The binder covered a largely hydrophobic patch of YjaB, a putative N-acetyltransferase from Bacillota, where helices meet β-strands and loops carrying polar and acidic side chains line the edge. The binder itself was a helical miniprotein of 83 residues.

Target sequence: MIKKFDKSKLDDVMAIWLETNINAHSFTPKEYWIDNFDMVKQMLPSADIYVYEESNIIKGFIGVVEQHYIAGLFVKEEYQKEGIGQKLIDYCKSRYPYLILDVFTKNKRAVNFYYNNGFIVVDERIHGDTKEMEYTMSFGKK

Starting binder sequence: SAFAKAVALVFRGPGGRVSKRELIRAHTEAFRELVRETRGARLSRDLQRRVREFERRIREGTLRTSRDLIELFQVLAELHAAR

Predicted complex (target, then binder):
């Protein structure tokens, strides 16, 4: 069941954020994510957060800023491959006429996920000092 | 917006590493945009004081730590709400 974030579940959502980033970014020391934990926790109320919850267990969430910008999509590792990411993105596609995001081109799994969900690449740019390449991908009409 | 991009950069983490310098740059860009967008808005005296303080710190290059960025983001969120 997908519903809007309840502030009483903030710690559950933060645990998902931390765990998924540590696991997904093996070349980044886990201390980076731990050090940024408070910043993310402070930022969460600035986004529309939708959670996938079953039996009082939050299994994943998606964050949307300014009613169109997907800031992140996170699913607990043990519940991945159950279609939760698909359900979360479908929910957002039904609520917002236009969605946009940035994703590093090296993250082929994420790029393919958004392609398979009707997003198209509308721009690309070199990111900052790292020279990492990003796609901007969008769904719907502005 | 620069605000949305700053939030997303922190949420997603990097596909590669995000340097502290990149985080500072993203927050600074969001700050400049929001200050421009709230020109003429009625802001509290406390918020105006904190905006001037961060204008000075950005000019002087004294933003260094995660704590600095946490404090700056509080200003960004207040400016964003004031638009």
């Amino acid at each position: 069941m997908i519903k809007k974030f309840d502030k009483s579940k903030l710690d559950d959502v933060m645990a998902i954020w931390l765990e998924t980033n540590i696991n997904a970014h093996s070349f980044t020391p886990k201390e980076y994510w731990i050090d940024n934990f408070d910043m993310v926790k402070q930022m969460l109320p600035s986004a529309d957060i939708y959670v996938y919850e079953e039996s009082n267990i939050i299994k994943g969430f998606i964050g949307v800023v300014e009613q169109h910008y997907i800031a992140g999509l996170f699913v607990k590792e043990e519940y991945q491959k159950e279609g939760i990411g698909q359900k979360l993105i479908d929910y957002c596609k039904s609520r917002y006429p236009y969605l946009i995001l940035d994703v590093f081109t090296k993250n082929k799994r994420a790029v393919n996920f958004y392609y398979n969900n009707g997003f198209i690449v509308v721009d690309e740019r070199i990111h900052g000092d790292t020279k990492e390449m990003e796609y901007t991908m969008s769904f719907g009409k502005k | 917006s620069a605000f949305a991009k700053a939030v997303a950069l922190v949420f997603r983490g990097p596909g590669g590493r995000v340097s502290k310098r990149e985080l500072i740059r993203a927050h600074t860009e969001a700050f400049r945009e929001l200050v421009r967008e709230t020109r003429g808005a009625r802001l509290s005296r406390d918020l105006q004081r904190r905006v001037r303080e961060f204008e000075r710190r950005i000019r002087e290059g004294t933003l260094r730590t995660s704590r600095d960025l946490i404090e700056l983001f509080q200003v960004l969120a207040e400016l964003h709400a004031a638009r």

In the starting design, the binder's first helix lay across target residues Met39, Met43, Val65, Tyr69 and Ala71. The loop after it reached the target's Tyr32 and Trp33, and the second helix met the target's His127, Asp129 and Thr130. The fourth helix rested on the target helix bearing Met39, Gln42 and Met43, while both ends of the binder approached the target's Glu66.

Every structure here, like every gain, loss or lack of change, was estimated by computation rather than measured. Each variant made one substitution in the binder and was compared with the working design, meaning the best design up to that point.

F11W replaced a phenylalanine in the binder's first helix that packed against target residues Val40, Met43, Leu44 and Ala71 and had a backbone hydrogen bond to the target's Trp17. The substitution was predicted to be beneficial and entered the working design. Tryptophan kept those contacts and also reached the target's Ala47, Ile49, Gly63 and Phe74, so the larger indole ring probably filled hydrophobic space that phenylalanine had left open. The adjoining binder loop also picked up contacts with the target's Phe104 and Thr28.

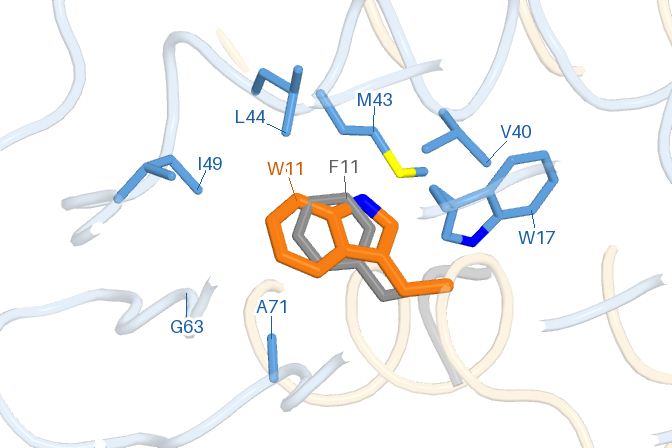
F11W, with the old side chain in gray, the new one in orange and target residues, including Trp17, Leu44, Ile49 and Ala71, in blue. Dashes in these pictures mark polar contacts in a single prediction; only those that persist from model to model count as bonds in the text.

R17K changed an arginine in the loop after the binder's first helix, where it only grazed the target's Thr130. The predicted effect was neutral, and the working design kept arginine. Lysine brushed the target's Thr130 and Glu132 just as lightly. With the positive charge preserved and neither side chain firmly engaged, there was probably little to distinguish them.

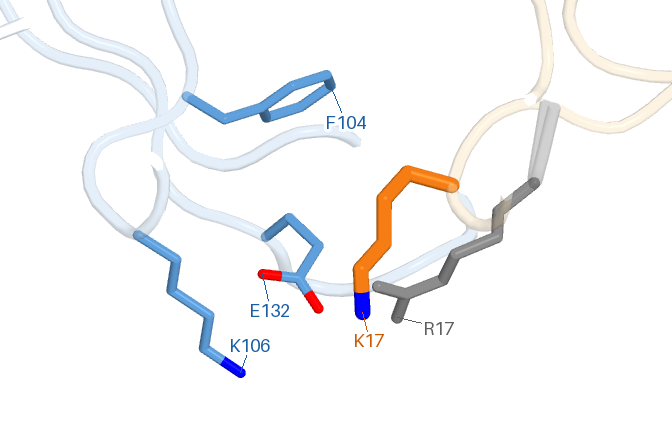
R17K near target residues Phe104, Lys106 and Glu132.

V7L lengthened a first-helix side chain that rested against the target's Met43. It was expected neither to help nor to hurt, so valine stayed. Leucine lay against the target's Ser46 and Val65 instead, and the binder's Trp11 also lost touch with target Met43. The variant seems to have traded one set of packing contacts for another of similar worth.

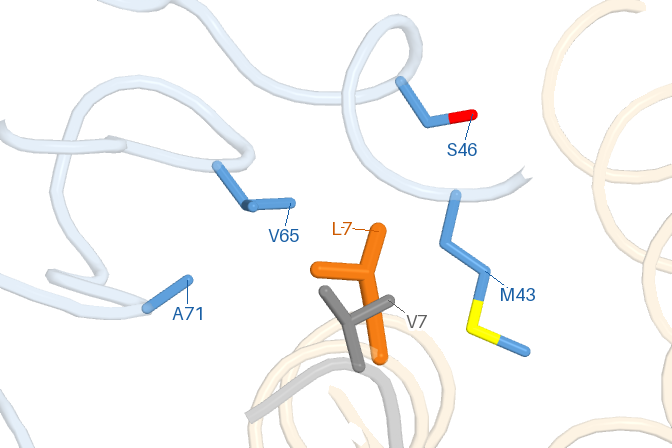
V7L among target residues Met43, Ser46, Val65 and Ala71.

F73Y added a hydroxyl to a ring in the binder's fourth helix that lay on the target's Gln42 and Met43. This variant was predicted to be neutral and was not carried forward. Tyrosine preserved the packing and formed a hydrogen bond to the target's Ser46. A hydroxyl must give up bonds to water to make such a contact, which may explain the lack of a net gain.

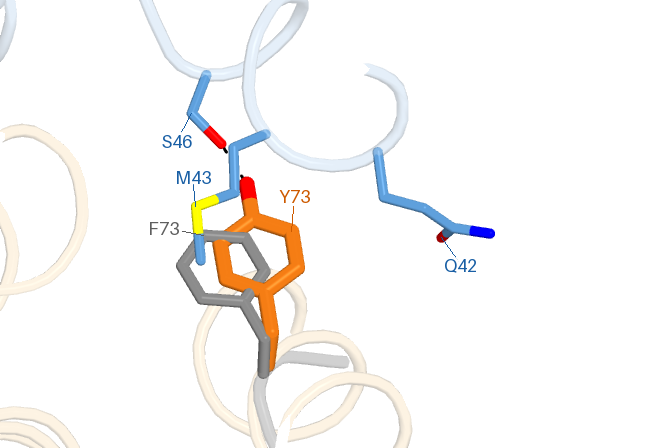
F73Y beside target residues Gln42, Met43 and Ser46.

I70V trimmed a fourth-helix isoleucine that touched the target's Met39 and had a backbone hydrogen bond to its Gln42. No real change was predicted, and isoleucine remained. Valine made the same contacts, suggesting that the extra carbon of isoleucine contributed little here.

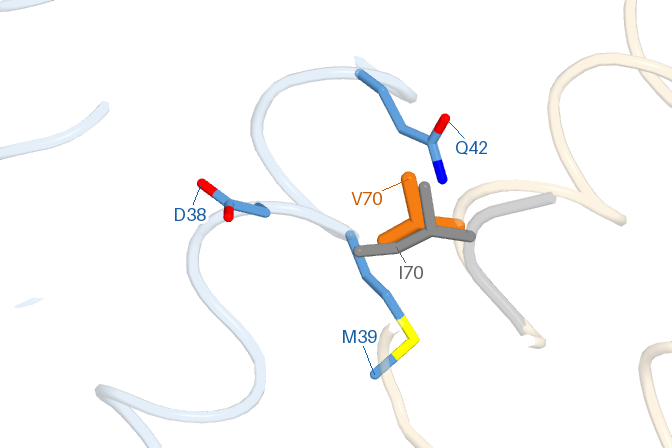
I70V with target residues Asp38, Met39 and Gln42.

I70L moved the branch point of that same side chain, again beside the target's Met39 and Gln42. The prediction was neutral, leaving the working design as it stood. Leucine retained the backbone hydrogen bond and spread its packing to the target's Asp38 and Gln42. Taken with the valine variant, this suggested a position that accepts aliphatic side chains without much regard to their shape.

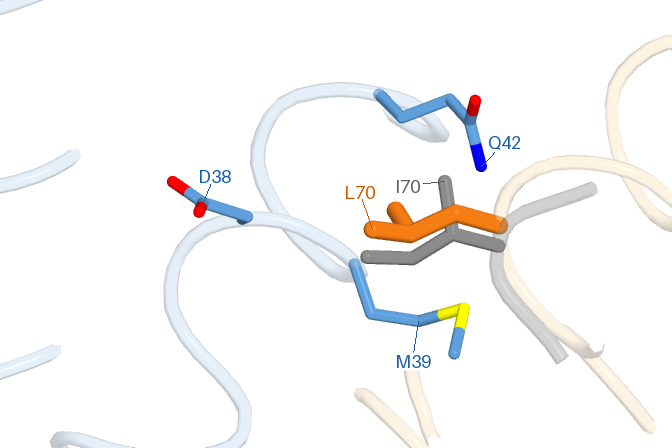
I70L with target residues Asp38, Met39 and Gln42.

S1K replaced the binder's N-terminal serine, which was hydrogen-bonded to the target's Glu66. The substitution was expected to hurt and was set aside. Lysine made only glancing contact with that glutamate, and the hydrogen bond was gone. Opposite charges need not pair up, and a long, flexible side chain at a chain end was probably a poor replacement for a short one already in position.

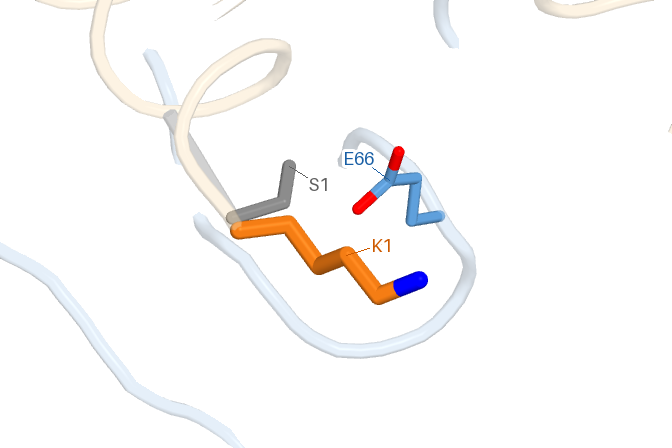
S1K next to the target's Glu66.

L69S put a small polar residue in place of a fourth-helix leucine that leaned on the target's Met39. It was predicted to be deleterious, so leucine was retained. Serine still touched the methionine, but it offers far less nonpolar surface and is less inclined to form a helix, either of which could account for the result. The loop after the binder's first helix also lost its contacts with the target's Phe104 and Thr28.

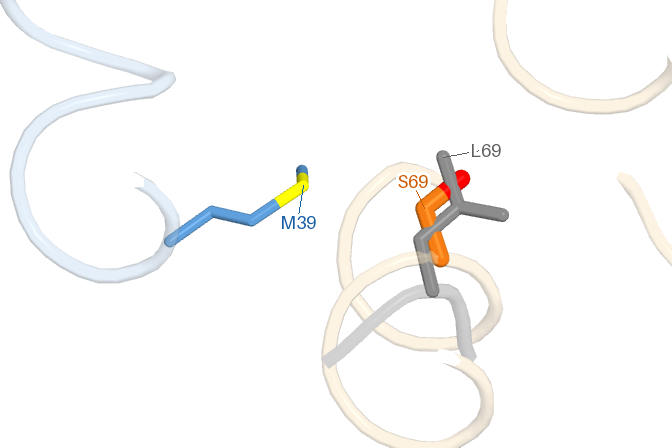
L69S beside the target's Met39.

P14R exchanged the proline in that loop, which sat against the target's Phe104, for arginine. This was expected to help greatly, and the variant became the working design. Arginine kept the packing and added a hydrogen bond to the target's His127, with no contacts changing elsewhere. The likely advantage was a side chain that could both lie against an aromatic ring and reach a polar partner, although release from proline's backbone constraint may also have contributed.

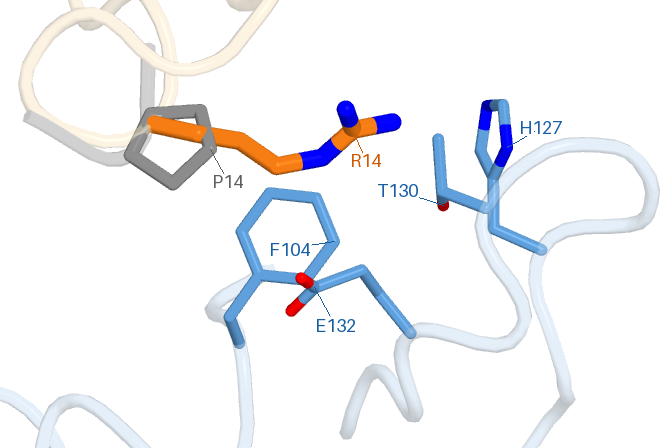
P14R among target residues Phe104, His127, Thr130 and Glu132.

G13D gave a side chain to the neighboring loop glycine, which lightly brushed the target's Tyr32 and Trp33. The variant was predicted to be strongly deleterious and was dropped. Aspartate scarcely reached the target's His25, and the binder's Arg14 lost its hydrogen bond to target His127. Glycine just after a helix often adopts backbone angles that other residues resist, so the loop may have been strained. Adding negative charge near an acidic part of the target could have compounded this.

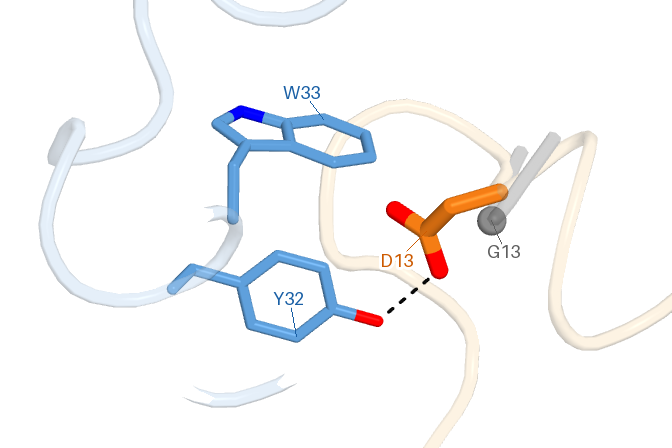
G13D near target residues Tyr32 and Trp33.

R25N altered an arginine in the binder's second helix that packed against the target's Asp129 and formed a salt bridge with it. The effect was predicted to be neutral, and arginine stayed in place. Asparagine had no lasting contact with the target at all. The salt bridge therefore appeared dispensable, as is often true of ion pairs at the edge of an interface, where water competes for both partners.

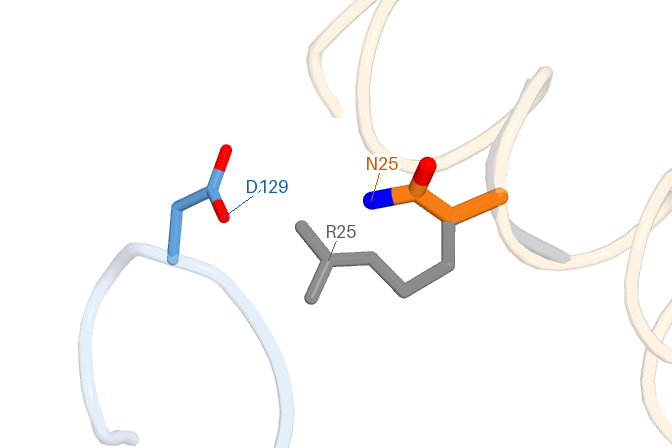
R25N with the target's Asp129.

W11L substituted leucine for the first-helix tryptophan, whose ring sat among target residues including Val40, Met43, Leu44, Ile49 and Phe74. The change was expected to hurt, and the working design kept tryptophan. Leucine held the backbone hydrogen bond to the target's Trp17 and packed against its Trp17, Leu44, Ala71 and Phe74, but fell short of its Val40, Met43, Ala47, Ile49 and Gly63. As in the comparison with phenylalanine, the pocket seemed to favor the side chain that filled it most fully.

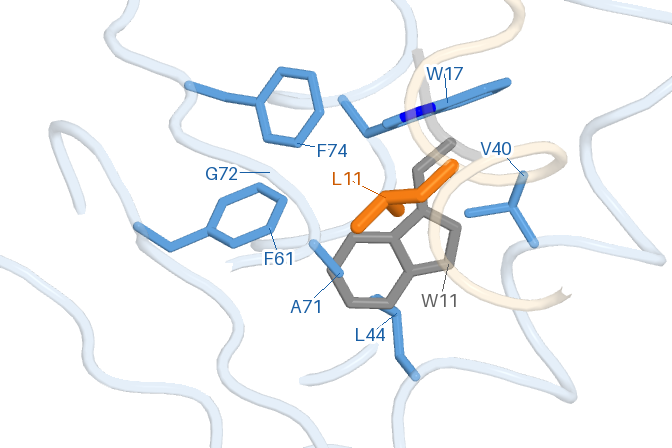
W11L among target residues including Trp17, Val40, Leu44, Ala71 and Phe74.

A6F placed an aromatic ring at a first-helix alanine that only just reached the target's Met43. A strongly deleterious effect was predicted, so alanine was kept. Phenylalanine did pack against the methionine, but the binder's Val18 lost a backbone hydrogen bond to target Tyr32, and the binder's Ile70 no longer packed against target Gln42. The ring may have been too bulky for the space, making its own contact at the cost of displacing other parts of the binder.

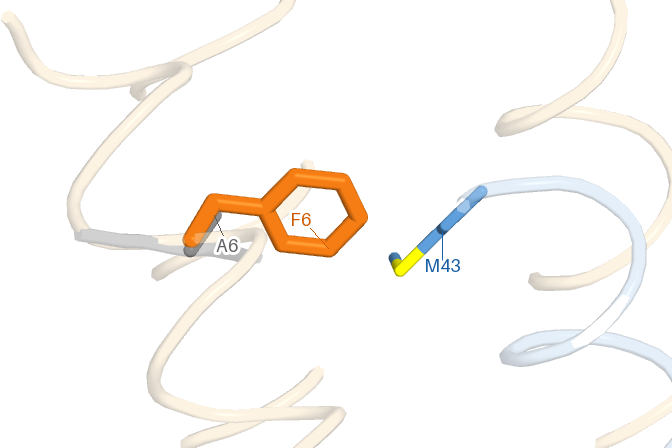
A6F beside the target's Met43.

F73M swapped the fourth-helix ring lying on the target's Gln42 and Met43 for a flexible hydrophobic chain. It was expected to hurt badly and was not adopted. Methionine contacted the target's Met39 and Met43 but left its Gln42. In the first helix, the binder's Val10 and Trp11 both lost contact with target Met43. Since tyrosine had been tolerated here, a flat, rigid ring probably helped organize the packing of both binder helices around that target residue.

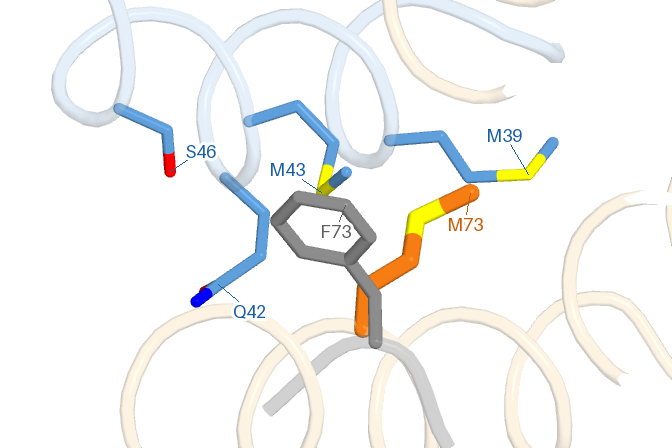
F73M with target residues Met39, Gln42, Met43 and Ser46.

R83K changed the binder's C-terminal arginine, which in the working design made only slight contact with the target's Glu66. The substitution was predicted to make no difference and was left out. Lysine was equally loose against the glutamate, as might be expected when one positive side chain replaces another at the end of a chain.

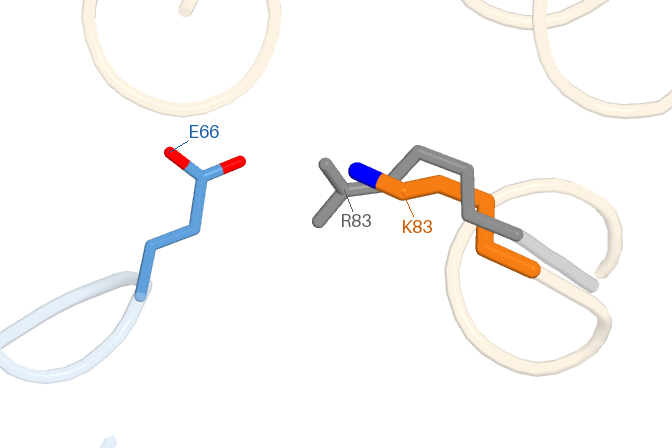
R83K near the target's Glu66.

R14N shortened the loop arginine that lay against the target's Phe104 and hydrogen-bonded to its His127. This variant was predicted to be neutral, so arginine remained. Asparagine still packed against the phenylalanine and found another hydrogen-bond partner in the target's Glu132. The earlier gain over proline thus probably did not depend on positive charge or length, since an uncharged polar residue did about as well.

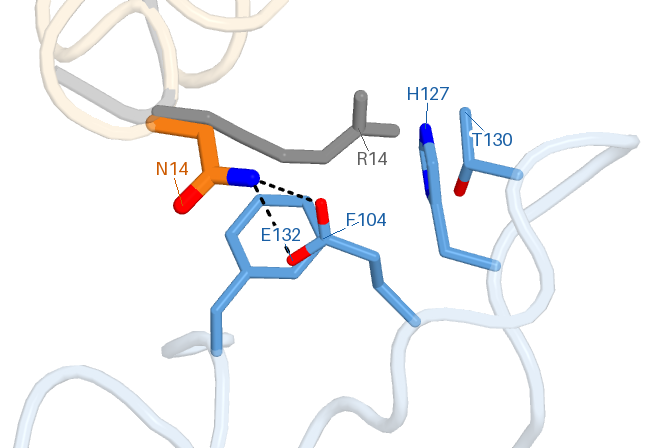
R14N among target residues Phe104, His127, Thr130 and Glu132.

K5L removed the charge from a first-helix lysine that rested on the target's Tyr69, close to the target's likewise positive Arg125. The predicted effect was deleterious, and lysine was retained. Leucine kept the tyrosine contact and ended the pairing of like charges, while the binder's Arg14 exchanged its hydrogen bond to target His127 for a salt bridge with target Glu134. These contacts did not clearly explain the result.

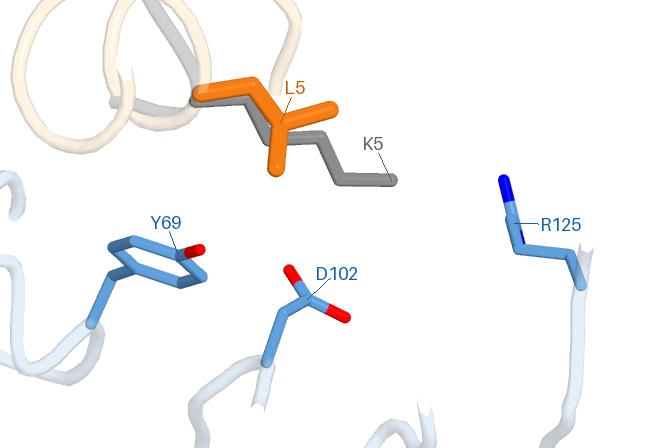
K5L with target residues Tyr69, Asp102 and Arg125.

V7I added a carbon to the first-helix valine, which at this stage touched the target's Met43 and Val65. The substitution was expected to help and was taken into the working design. Isoleucine kept both partners, while the binder's Ile70 and Phe73 gained contacts with the target's Asp38 and Ser46, respectively. Leucine, though the same size, had been neutral in an earlier working design and had moved off target Met43. Shape was therefore the likely cause, with isoleucine adding bulk while preserving valine's β-branch.

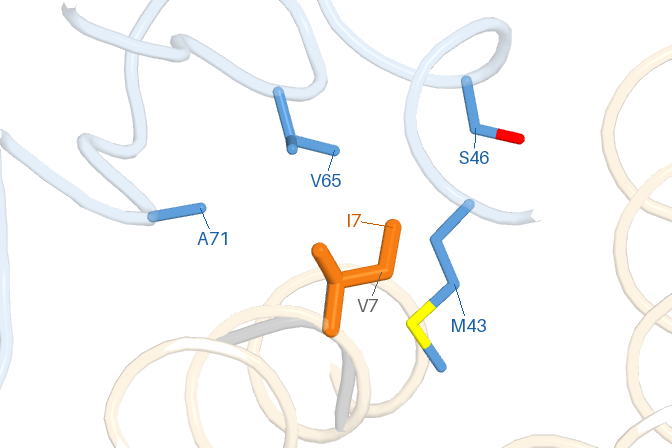
V7I among target residues Met43, Ser46, Val65 and Ala71.

F73S replaced the fourth-helix phenylalanine, now in contact with the target's Gln42, Met43 and Ser46, with serine. It was predicted to be highly deleterious, and phenylalanine stayed. Serine reached only target Met43. The binder's Phe3, Trp11 and Ile70 also lost their packing against the target's Val65, Met43 and Gln42, respectively. As with methionine, removing the ring appeared to loosen the interface well beyond the substituted position.

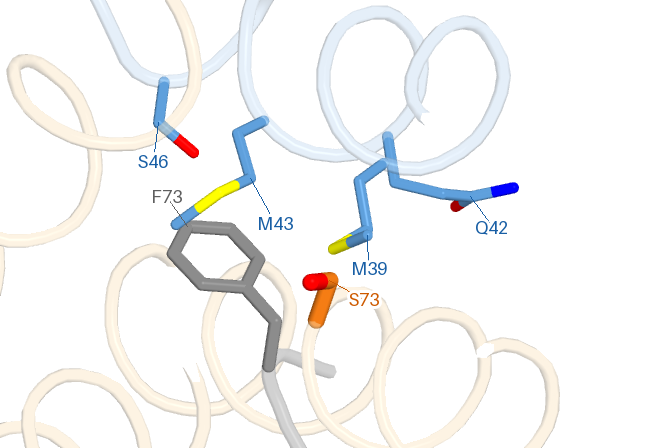
F73S with target residues Met39, Gln42, Met43 and Ser46.

The best design overall carried F11W, P14R and V7I. Together they were predicted to be strongly beneficial relative to the starting design, and the resulting interface was modelled with confidence.

Final binder sequence: SAFAKAIALVWRGRGGRVSKRELIRAHTEAFRELVRETRGARLSRDLQRRVREFERRIREGTLRTSRDLIELFQVLAELHAAR

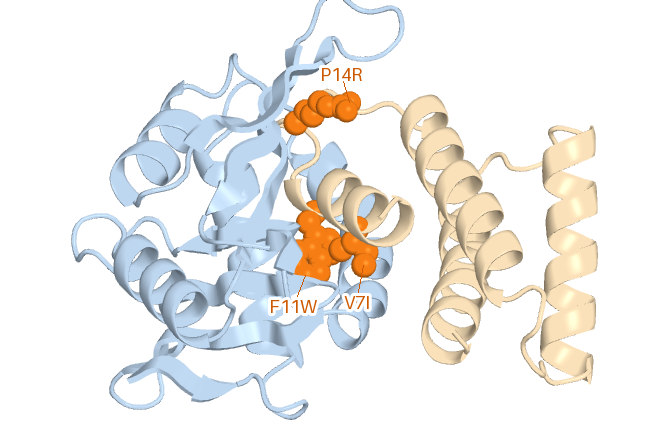
The whole final complex, with the target in pale blue, the binder in pale orange and the side chains from V7I, F11W and P14R as orange spheres.

The predictions favored a binder built around two aromatic side chains. At binder position 11, tryptophan did better than phenylalanine or leucine in the pocket lined by the target's Val40, Met43, Leu44, Ile49 and Phe74. At binder position 73, either phenylalanine or tyrosine served against the target's Gln42 and Met43. Around them, the predictions preferred isoleucine at position 7, between target Met43 and Val65, and leucine over serine at position 69, against target Met39. In the binder's loop, they favored a polar residue such as arginine or asparagine over proline at position 14, where it could lie on the target's Phe104 and form a hydrogen bond nearby.

The changes predicted to hurt most were loss of the ring at binder position 73, a bulky ring in place of Ala6 and aspartate in place of Gly13. The binder's Ser1 and Lys5 were also better kept than changed to lysine and leucine, respectively. Conservative substitutions at binder positions 17, 70 and 83 were expected to matter little, as was giving up the salt bridge at position 25. Overall, the predictions favored filling the target's hydrophobic patch closely without crowding it, and meeting its polar edge with a loop that kept its glycine and offered a hydrogen-bonding side chain.